# Reading an antibody interface with GabR, swap by swap

The target is the GntR-type helix-turn-helix domain of GabR from Bacillus subtilis.

Target sequence: DYIYQQIYQKLKKEILSRNLLPHSKVPSKRELAENLKVSVNSVNSAYQQLLAEGYLYAIERKGFFVEEL

Starting antibody Fv, numbered sequentially along each chain: VH: QVQLVESGGGVVRPGRSLRLSCAASGFTFSDYDFNWVRQAPGKGLEWVAYIIPVRSATYYRDSVKGRFTISRDDSKNTLYLQMNSLRTEDTAVYYCARGVDLSSPLSGFSKAMAVWGLGTTVTVSS VL: DIVMTQSPLSLSVTPGEPASISCRSSQSLEFFFIKSLLDWYLQKPGHSPQLLIYLASTRASGVPDRFSGSGSGTEYTLKISRVEAEDVGVYYCMQGLKVPFTFGQGTKLEIK

Structure prediction before any mutation:
């Protein structure tokens, strides 16, 4: 699935370059899917991989945030 | 109505301290990023400091690091800028500013400052 | 630091005529496929700054549609389709990509 891999790689790049600052909030899965015109499932797969690899963390009812490396 | 009001400015000698406050109303303070931006007399805008609501992560321009501290008290809906070791080049009008409405498209990626206070004046002179 | 360079630094416009202000950054402001972290602000005489455009082309709430933003990479433009007397002031671009966030030097817009 090229779409989810592109989302994952691009977000990872932005996090590692600090274009996304530690502890900043990333958009909801639905909002990002709408803006990229892709499925929510593709965004979810990218977010889940970023979570698993320690690039994002979640706060219940608040969303997803950039982890400090 | 969304509003930010700065206070705490004044005239001080170099080396002294001031604490600026920014009182907020009309929105859920704890959900938003805040900035301090300053403008020296007759000059342009200069970003000073930024605070993220989660874990209150803070970021500063190099010329104020170690001297200024941005902080927030969510229980009082108030943003602060503690300014120590003031220098004449810190003379400016200081604005507090809030991020874009959270319902705005891609607001989480933006650092844009949608709501500004009226400013408070800091003068550092001998 | 990312340097933001505006041109012109001063602009005198007849009411009803279009105006265009350029902003160039020392490195690309493109972010995540589709957006650039470039804002435009207006500071009217005696007032606080107000946000006009963010993400290069998104108009802020309450901003008239005669204001539009465009650009990508390192070059960005604010256009006013028909200048009105209330548009007088100093226009600033700002990048929000890298700390420290930085403004252009400002463009003063006046009415002829």
């Amino acid at each position: 699935d090229y779409i989810y891999q592109q989302i994952y790689q691009k977000l990872k790049k932005e996090i590692l370059s600090r274009n996304l600052l530690p502890h900043s909030k990333v958009p909801s899965k639905r909002e990002l899917a709408e803006n990229l015109k892709v499925s929510v499932n593709s965004v979810n797969s990218a977010y889940q991989q970023l979570l698993a690899e320690g690039y994002l963390y979640a706060i219940e009812r608040k969303g997803f945030f950039v982890e400090e490396l | 109505q969304v509003q930010l009001v700065e206070s705490g400015g004044g005239v001080v000698r170099p080396g002294r301290s001031l604490r600026l406050s920014c009182a907020a109303s009309g929105f859920t303070f704890s959900d938003y990023d805040f900035n301090w931006v300053r403008q020296a007399p007759g000059k342009g805008l200069e970003w000073v400091a930024y605070i993220i609501p989660v874990r209150s992560a803070t970021y500063y321009r190099d010329s104020v690091k170690g001297r200024f501290t941005i902080s927030r008290d969510d229980s009082k809906n108030t943003l602060y800028l503690q300014m120590n070791s003031l220098r004449t080049e810190d003379t400016a009008v200081y604005y507090c500013a809030r991020g874009v409405d959270l319902s705005s498209p891609l607001s989480g990626f933006s650092k844009a400052m949608a709501v500004w206070g009226l400013g408070t004046t800091v003068t550092v002179s001998s | 630091d990312i340097v933001m360079t505006q041109s012109p630094l001063s602009l005198s416009v007849t009411p009803g005529e279009p105006a265009s202000i350029s902003c160039r950054s020392s490195q690309s402001l493109e972010f995540f496929f589709i957006k650039s972290l470039l804002d435009w602000y207006l500071q009217k005489p005696g007032h606080s700054p107000q946000l006009l455009i963010y993400l290069a082309s998104t108009r802020a709430s309450g901003v008239p549609d005669r204001f539009s933003g465009s650009g990508s990479g390192t070059e960005y433009t604010l256009k006013i389709s028909r200048v009105e007397a209330e548009d007088v002031g100093v226009y600033y671009c700002m990048q929000g990509l890298k700390v420290p966030f930085t403004f252009g030097q400002g463009t003063k817009l006046e009415i002829k």

Every structure and every change in binding described here comes from computation, not experiment.

## Loops of the heavy and light chains

Q: What happens when heavy P53Y, heavy G108S and light F33D go in together?

A: Predicted affinity is about unchanged, so the starting design remains the template, the best design so far on which each variant is built. In CDR-L1, light D33 trades packing on target Q6 and L36 for a salt bridge to K10. Heavy Y53 reaches target F65, and heavy S108 meets target K25 and V26, with no net benefit.

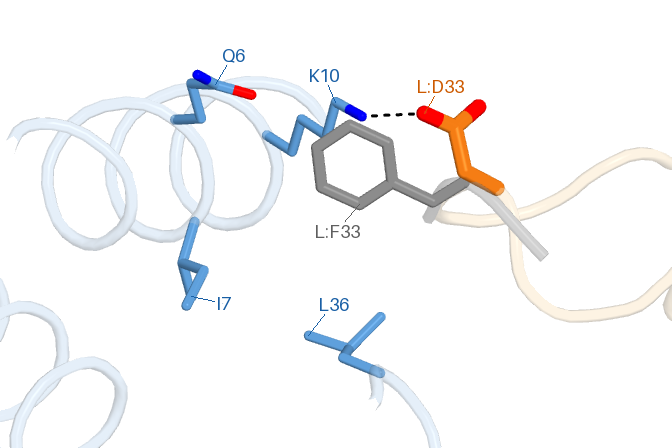
Light F33D near target Q6, K10 and L36, with the old side chain gray, the new one orange and target residues blue. Only one of the repeated predictions is pictured each time, with dashes for its possible hydrogen bonds; a bond that most other predictions lack is treated as absent in the text.

Q: How does heavy I52P fare in CDR-H2?

A: It is predicted to impair binding. Isoleucine rests against target H23 and S24, whereas proline keeps only H23. Its shorter reach and constrained backbone may fit this target loop less well, despite new hydrogen bonds elsewhere.

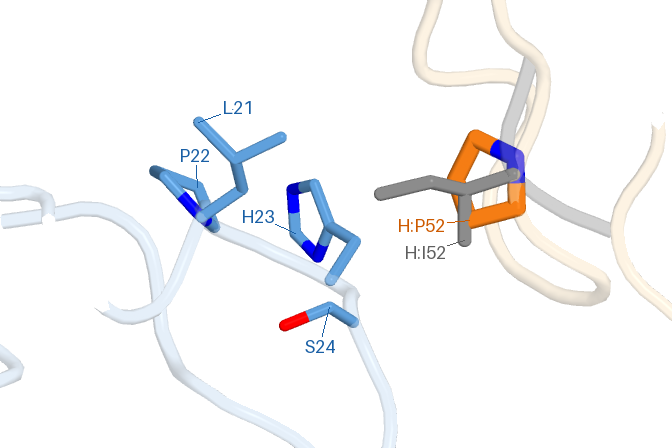
Heavy I52P beside target L21, P22, H23 and S24.

Q: What does light F31N do in CDR-L1?

A: Predicted affinity falls. Phenylalanine lies against target E14, N19 and L20, which asparagine only grazes, and neighboring light F32 loses target L11 and L32. A small polar side chain probably covers this patch too poorly.

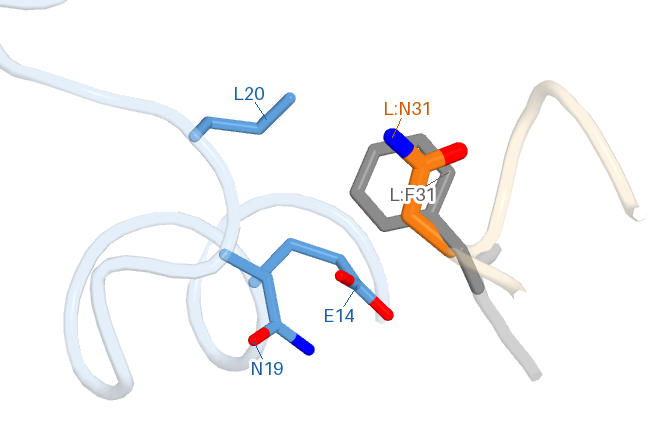
Light F31N with target E14, N19 and L20.

Q: What about heavy G108S, F109L and K111R, all in CDR-H3?

A: The variant is level with the template by the score and is set aside. Heavy L109 keeps target P27 but gives up L20 and V26. Meanwhile, heavy S108 meets target K25, and heavy R111 contacts target L21 and hydrogen-bonds to the N19 backbone. Gains and losses may cancel.

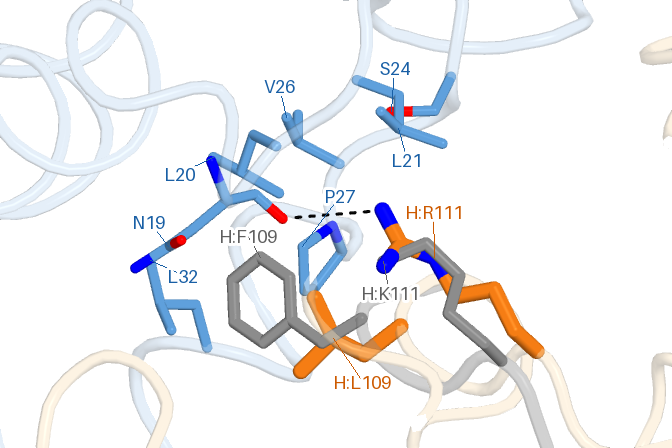
Heavy F109L and K111R near target N19, L20, L21, V26 and P27.

Q: Back in CDR-L1, how does light F31L compare?

A: Predicted affinity rises slightly, and this variant becomes the template. Leucine preserves the packing on target E14, N19 and L20 that asparagine loses, suggesting that the site needs a hydrophobic group but no aromatic ring. The contacts do not explain leucine's small edge.

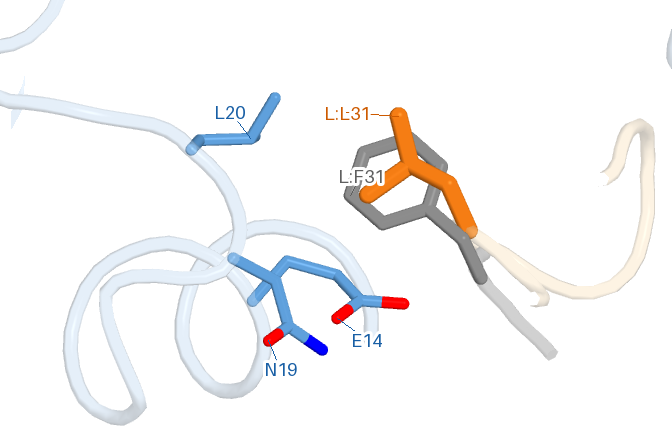
Light F31L with target E14, N19 and L20.

## CDR-L3 and the target loop around N19

Q: What is the effect of light K98T?

A: Predicted binding holds steady, and the template keeps its lysine. That long side chain hydrogen-bonds to target N19 and the S17 backbone, while threonine merely brushes N19. These bonds may add little, perhaps because water can replace them.

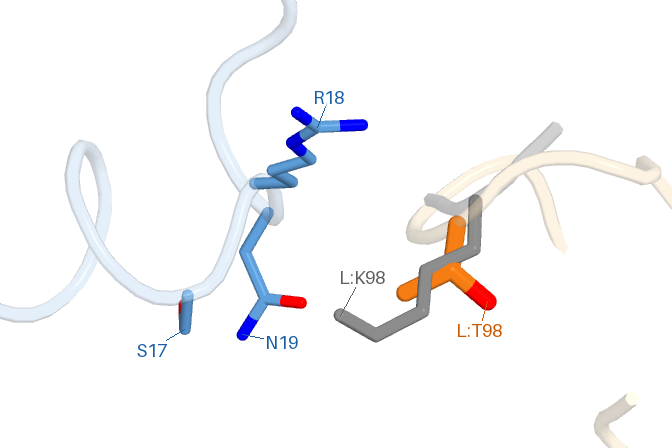
Light K98T beside target S17, R18 and N19.

Q: And one position along, light V99Y?

A: Predicted affinity decreases sharply. Both residues touch target L21, but with tyrosine the antibody shifts on the target. Heavy Y50, I52 and V54 lose target L21, S24 and F65, respectively. The ring is probably too large for the space valine fills.

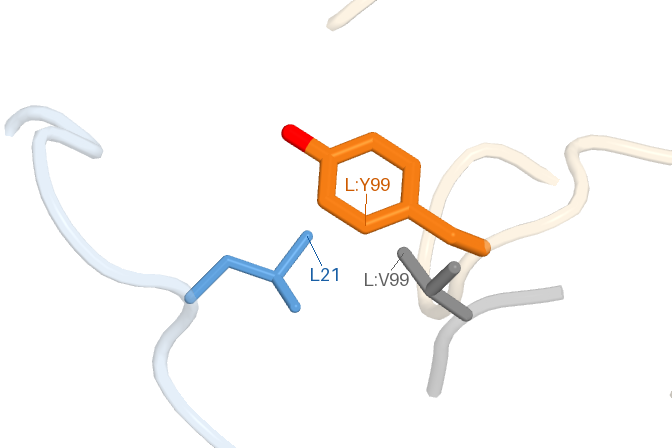
Light V99Y next to target L21.

## CDR-L1 on the helices, CDR-H2 by the strands

Q: What comes of combining heavy P53Y with light F32L and F33D?

A: The set is predicted to improve binding, and all three swaps enter the template. Heavy Y53 contacts target F65, where proline has no lasting partner. Light D33 turns packing on target K10 into a salt bridge. Light L32 sheds target I7, L32 and L36, keeps K10 and L11, and adds packing on E14 to its backbone hydrogen bond there.

The tyrosine and aspartate also appear in the neutral first variant, which hints at a role for light F32L. The backgrounds differ, however, so its effect is not isolated.

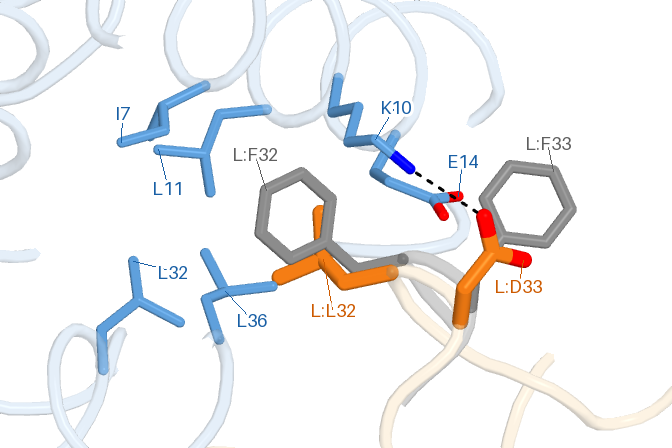
Light F32L and F33D among target I7, K10, L11, E14, L32 and L36.

Q: How do heavy R55L, light V99I and light F101M fare together?

A: The variant is inferior by the score. Heavy L55 keeps target H23 but loses arginine's contact with Y57 and its salt bridge to E67. Light I99 still touches target L21, while light M101 loses the ring's contact with it. The cost could come from either chain.

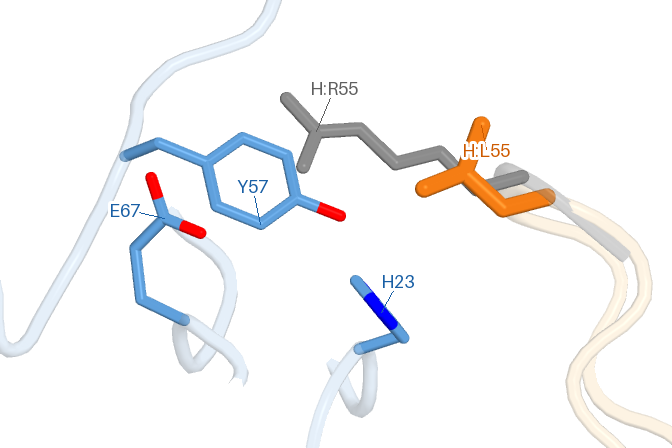
Heavy R55L with target H23, Y57 and E67.

Q: What does heavy R55W do alone?

A: Predicted affinity falls. Tryptophan stays against target H23 and hydrogen-bonds to Y57, but cannot form the E67 salt bridge. Light-chain contacts with target N19 and L21 also disappear, so the bulky ring may unsettle the wider fit.

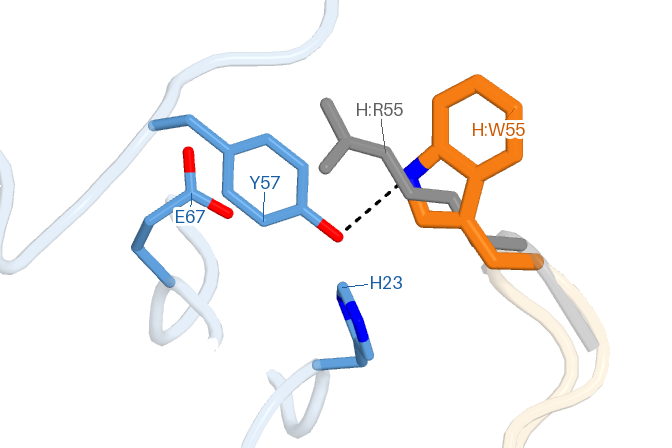
Heavy R55W with target H23, Y57 and E67.

Q: What follows from two aromatic swaps in CDR-H2, heavy I52F and V54Y?

A: They are predicted to impair binding severely. Heavy F52 spreads beyond target H23 and S24 onto L21 and P22, the very residues that heavy Y59 now loses. Heavy Y54 retains target Y57 and I59 but leaves F65. Crowding is plausible, though either swap could be responsible.

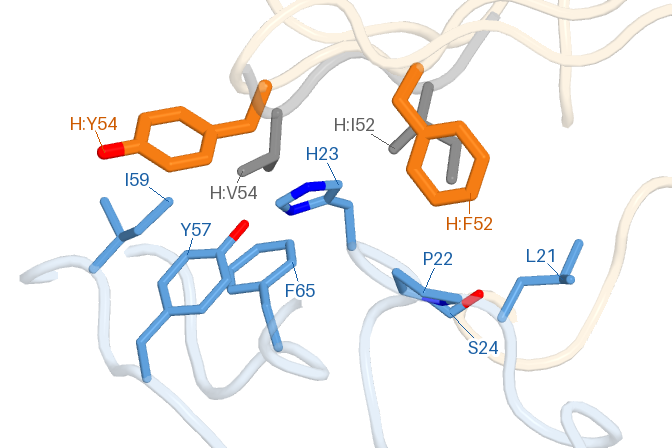
Heavy I52F and V54Y near target L21 through S24, Y57, I59 and F65.

Q: How does CDR-L1 respond to light L32Y, D33W and I34G?

A: Predicted affinity decreases. Light Y32 adds target L36, and light W33 exchanges the salt bridge to target K10 for a broad patch including L11, L20 and P27. Light G34 loses isoleucine's hold on target N35 and L36, while light L31 slips off target E14 and N19. The new packing apparently cannot repay these losses, and glycine may loosen the loop.

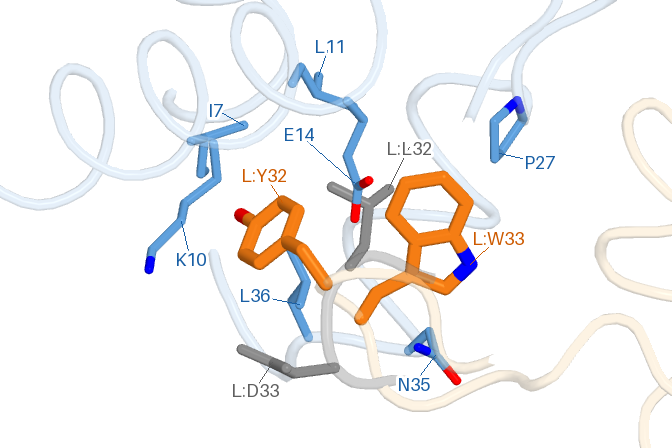
Light L32Y and D33W among target K10, L11, E14, P27, N35 and L36.

Q: What about heavy R55P paired with light L31I?

A: Predicted affinity barely moves, and the template stands. Light I31 covers target E14, N19 and L20 just as leucine does. Heavy P55 keeps target H23 and Y57 without the E67 salt bridge, and heavy Y53 moves from target F65 to K62. The bridge therefore looks dispensable in this pairing, and its loss may not explain the other results at heavy 55.

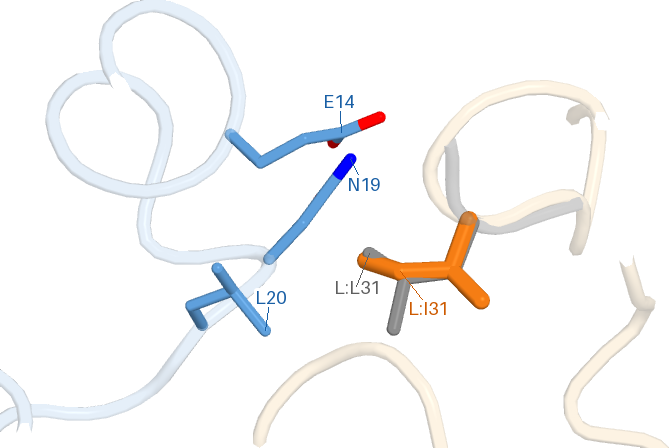
Light L31I with target E14, N19 and L20.

## CDR-H3 and the surrounding loops

Q: What happens with heavy Y59D and L106H?

A: This variant is inferior by the score. Heavy D59 loses tyrosine's packing on target L21 and its hydrogen bond to the P22 backbone. Heavy H106 keeps a backbone hydrogen bond to target E31 but no longer nestles against P27, E31 and N35. Both swaps remove packing, and either may account for the drop.

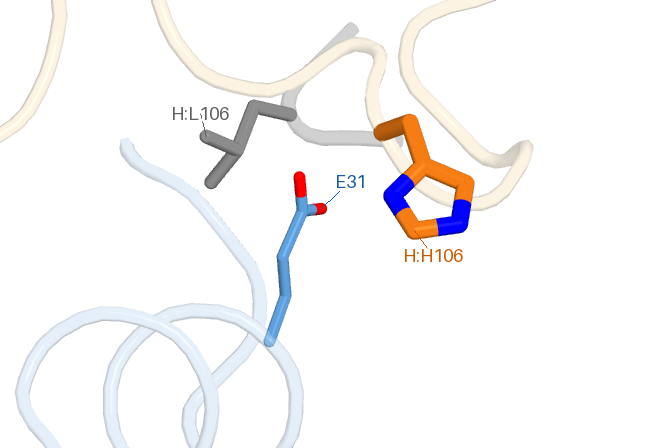
Heavy L106H near target E31, with the old binder overlaid on the new pose.

Q: How does heavy F109L fare alongside light K35V?

A: Predicted affinity increases, and both swaps join the template. Heavy L109 keeps target P27 and loses L20, while light L32 gains target P27. In CDR-L1, light K35 only skims target N35, and valine has no steady partner. These contacts do not readily explain the gain. Heavy F109L also appears in an earlier neutral combination, and neither swap is tested alone.

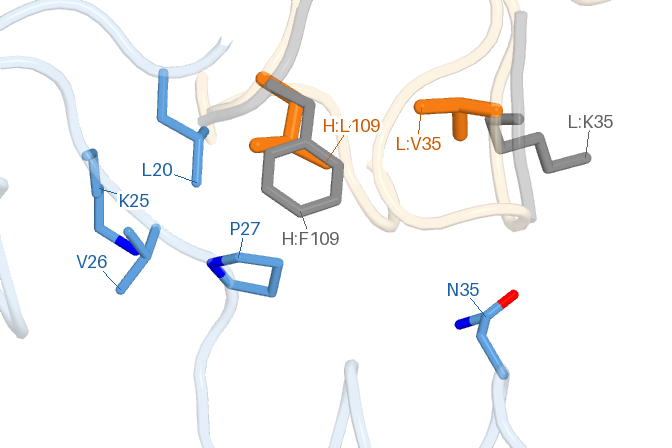
Heavy F109L and light K35V near target L20, K25, V26, P27 and N35.

Q: What does heavy L102Q change?

A: Predicted binding is much the same, so leucine stays. It makes no persistent target contact, and glutamine only grazes target K25. The side chain probably sits too far to the edge for its polarity to matter.

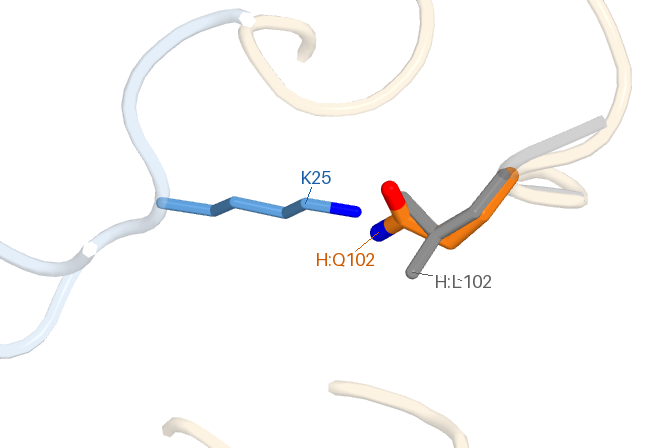
Heavy L102Q beside target K25.

Q: And heavy L106G, in the same loop?

A: It is predicted to impair binding. The backbone hydrogen bond to target E31 survives, but the packing on P27 and N35 vanishes, as it does with histidine. This single swap suggests that leucine's nonpolar bulk matters, although glycine's flexibility may also contribute.

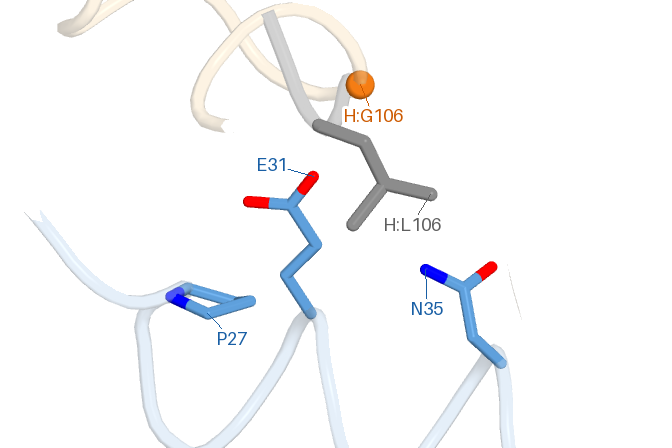
Heavy L106G with target P27, E31 and N35.

Q: What is the result of heavy K111R with light L97K?

A: The variant roughly ties the template by the score and is not carried forward. Heavy R111 settles closer to target L21 than lysine and hydrogen-bonds to the N19 backbone. Light K97 touches target N19 as leucine does. Heavy L106 and light L32 lose their backbone hydrogen bonds to target E31 and E14, possibly offsetting the gain.

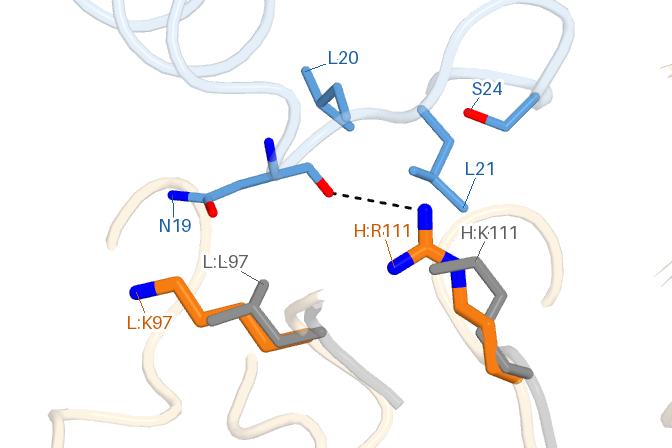
Heavy K111R and light L97K near target N19, L20, L21 and S24.

Q: How does heavy Y53T fare in CDR-H2?

A: Predicted affinity is essentially unchanged, and the template keeps tyrosine. Threonine loses the contact with target F65 and makes no replacement, suggesting that this ring-to-ring contact contributes little.

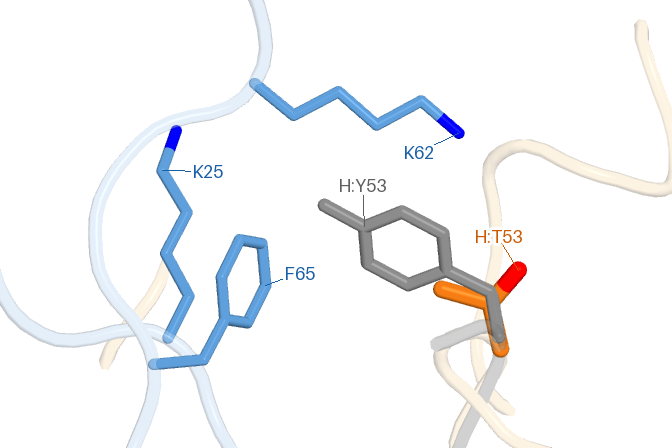
Heavy Y53T near target K25, K62 and F65.

## The whole interface

The best design carries heavy P53Y and F109L with light F31L, F32L, F33D and K35V. It is far superior to the start by the score, and its interface is modelled with confidence.

Final sequence: VH: QVQLVESGGGVVRPGRSLRLSCAASGFTFSDYDFNWVRQAPGKGLEWVAYIIYVRSATYYRDSVKGRFTISRDDSKNTLYLQMNSLRTEDTAVYYCARGVDLSSPLSGLSKAMAVWGLGTTVTVSS VL: DIVMTQSPLSLSVTPGEPASISCRSSQSLELLDIVSLLDWYLQKPGHSPQLLIYLASTRASGVPDRFSGSGSGTEYTLKISRVEAEDVGVYYCMQGLKVPFTFGQGTKLEIK

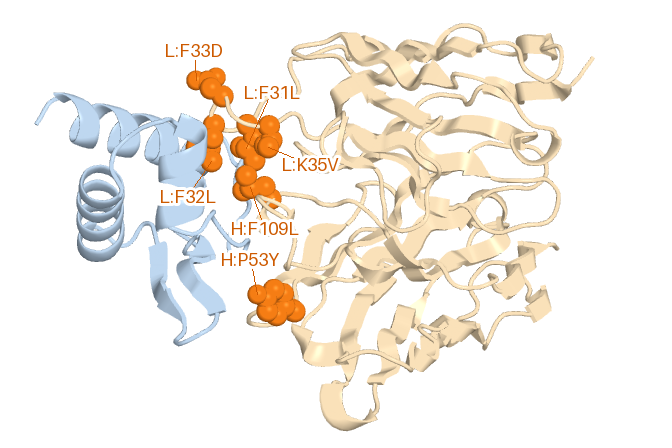
The final complex, with the target pale blue, the binder pale orange and side chains that differ from the start as orange spheres.

On the light chain, the predictions favor medium-sized aliphatic residues: leucine or isoleucine at 31 against target E14, N19 and L20, and valine at 99 against target L21. Along the target helices, they favor light L32, D33 and I34 as a group, with the aspartate paired to target K10.

On the heavy chain, they favor leucine at 106 over target P27 and N35, and isoleucine at 52 against target H23 and S24. Combined swaps also support compact V54 on the target strands, aromatic Y59 by target L21 and P22, and heavy L109 together with light V35. Arginine suits heavy 55, though proline is tolerated in one pairing. Heavy 53, heavy 102 and light 98 appear more forgiving.

The predictions argue against large rings at light 99, at heavy 55, or at heavy 52 and 54 together. They also disfavor replacing the hydrophobic side chains at light 31 and heavy 106 with small or polar ones.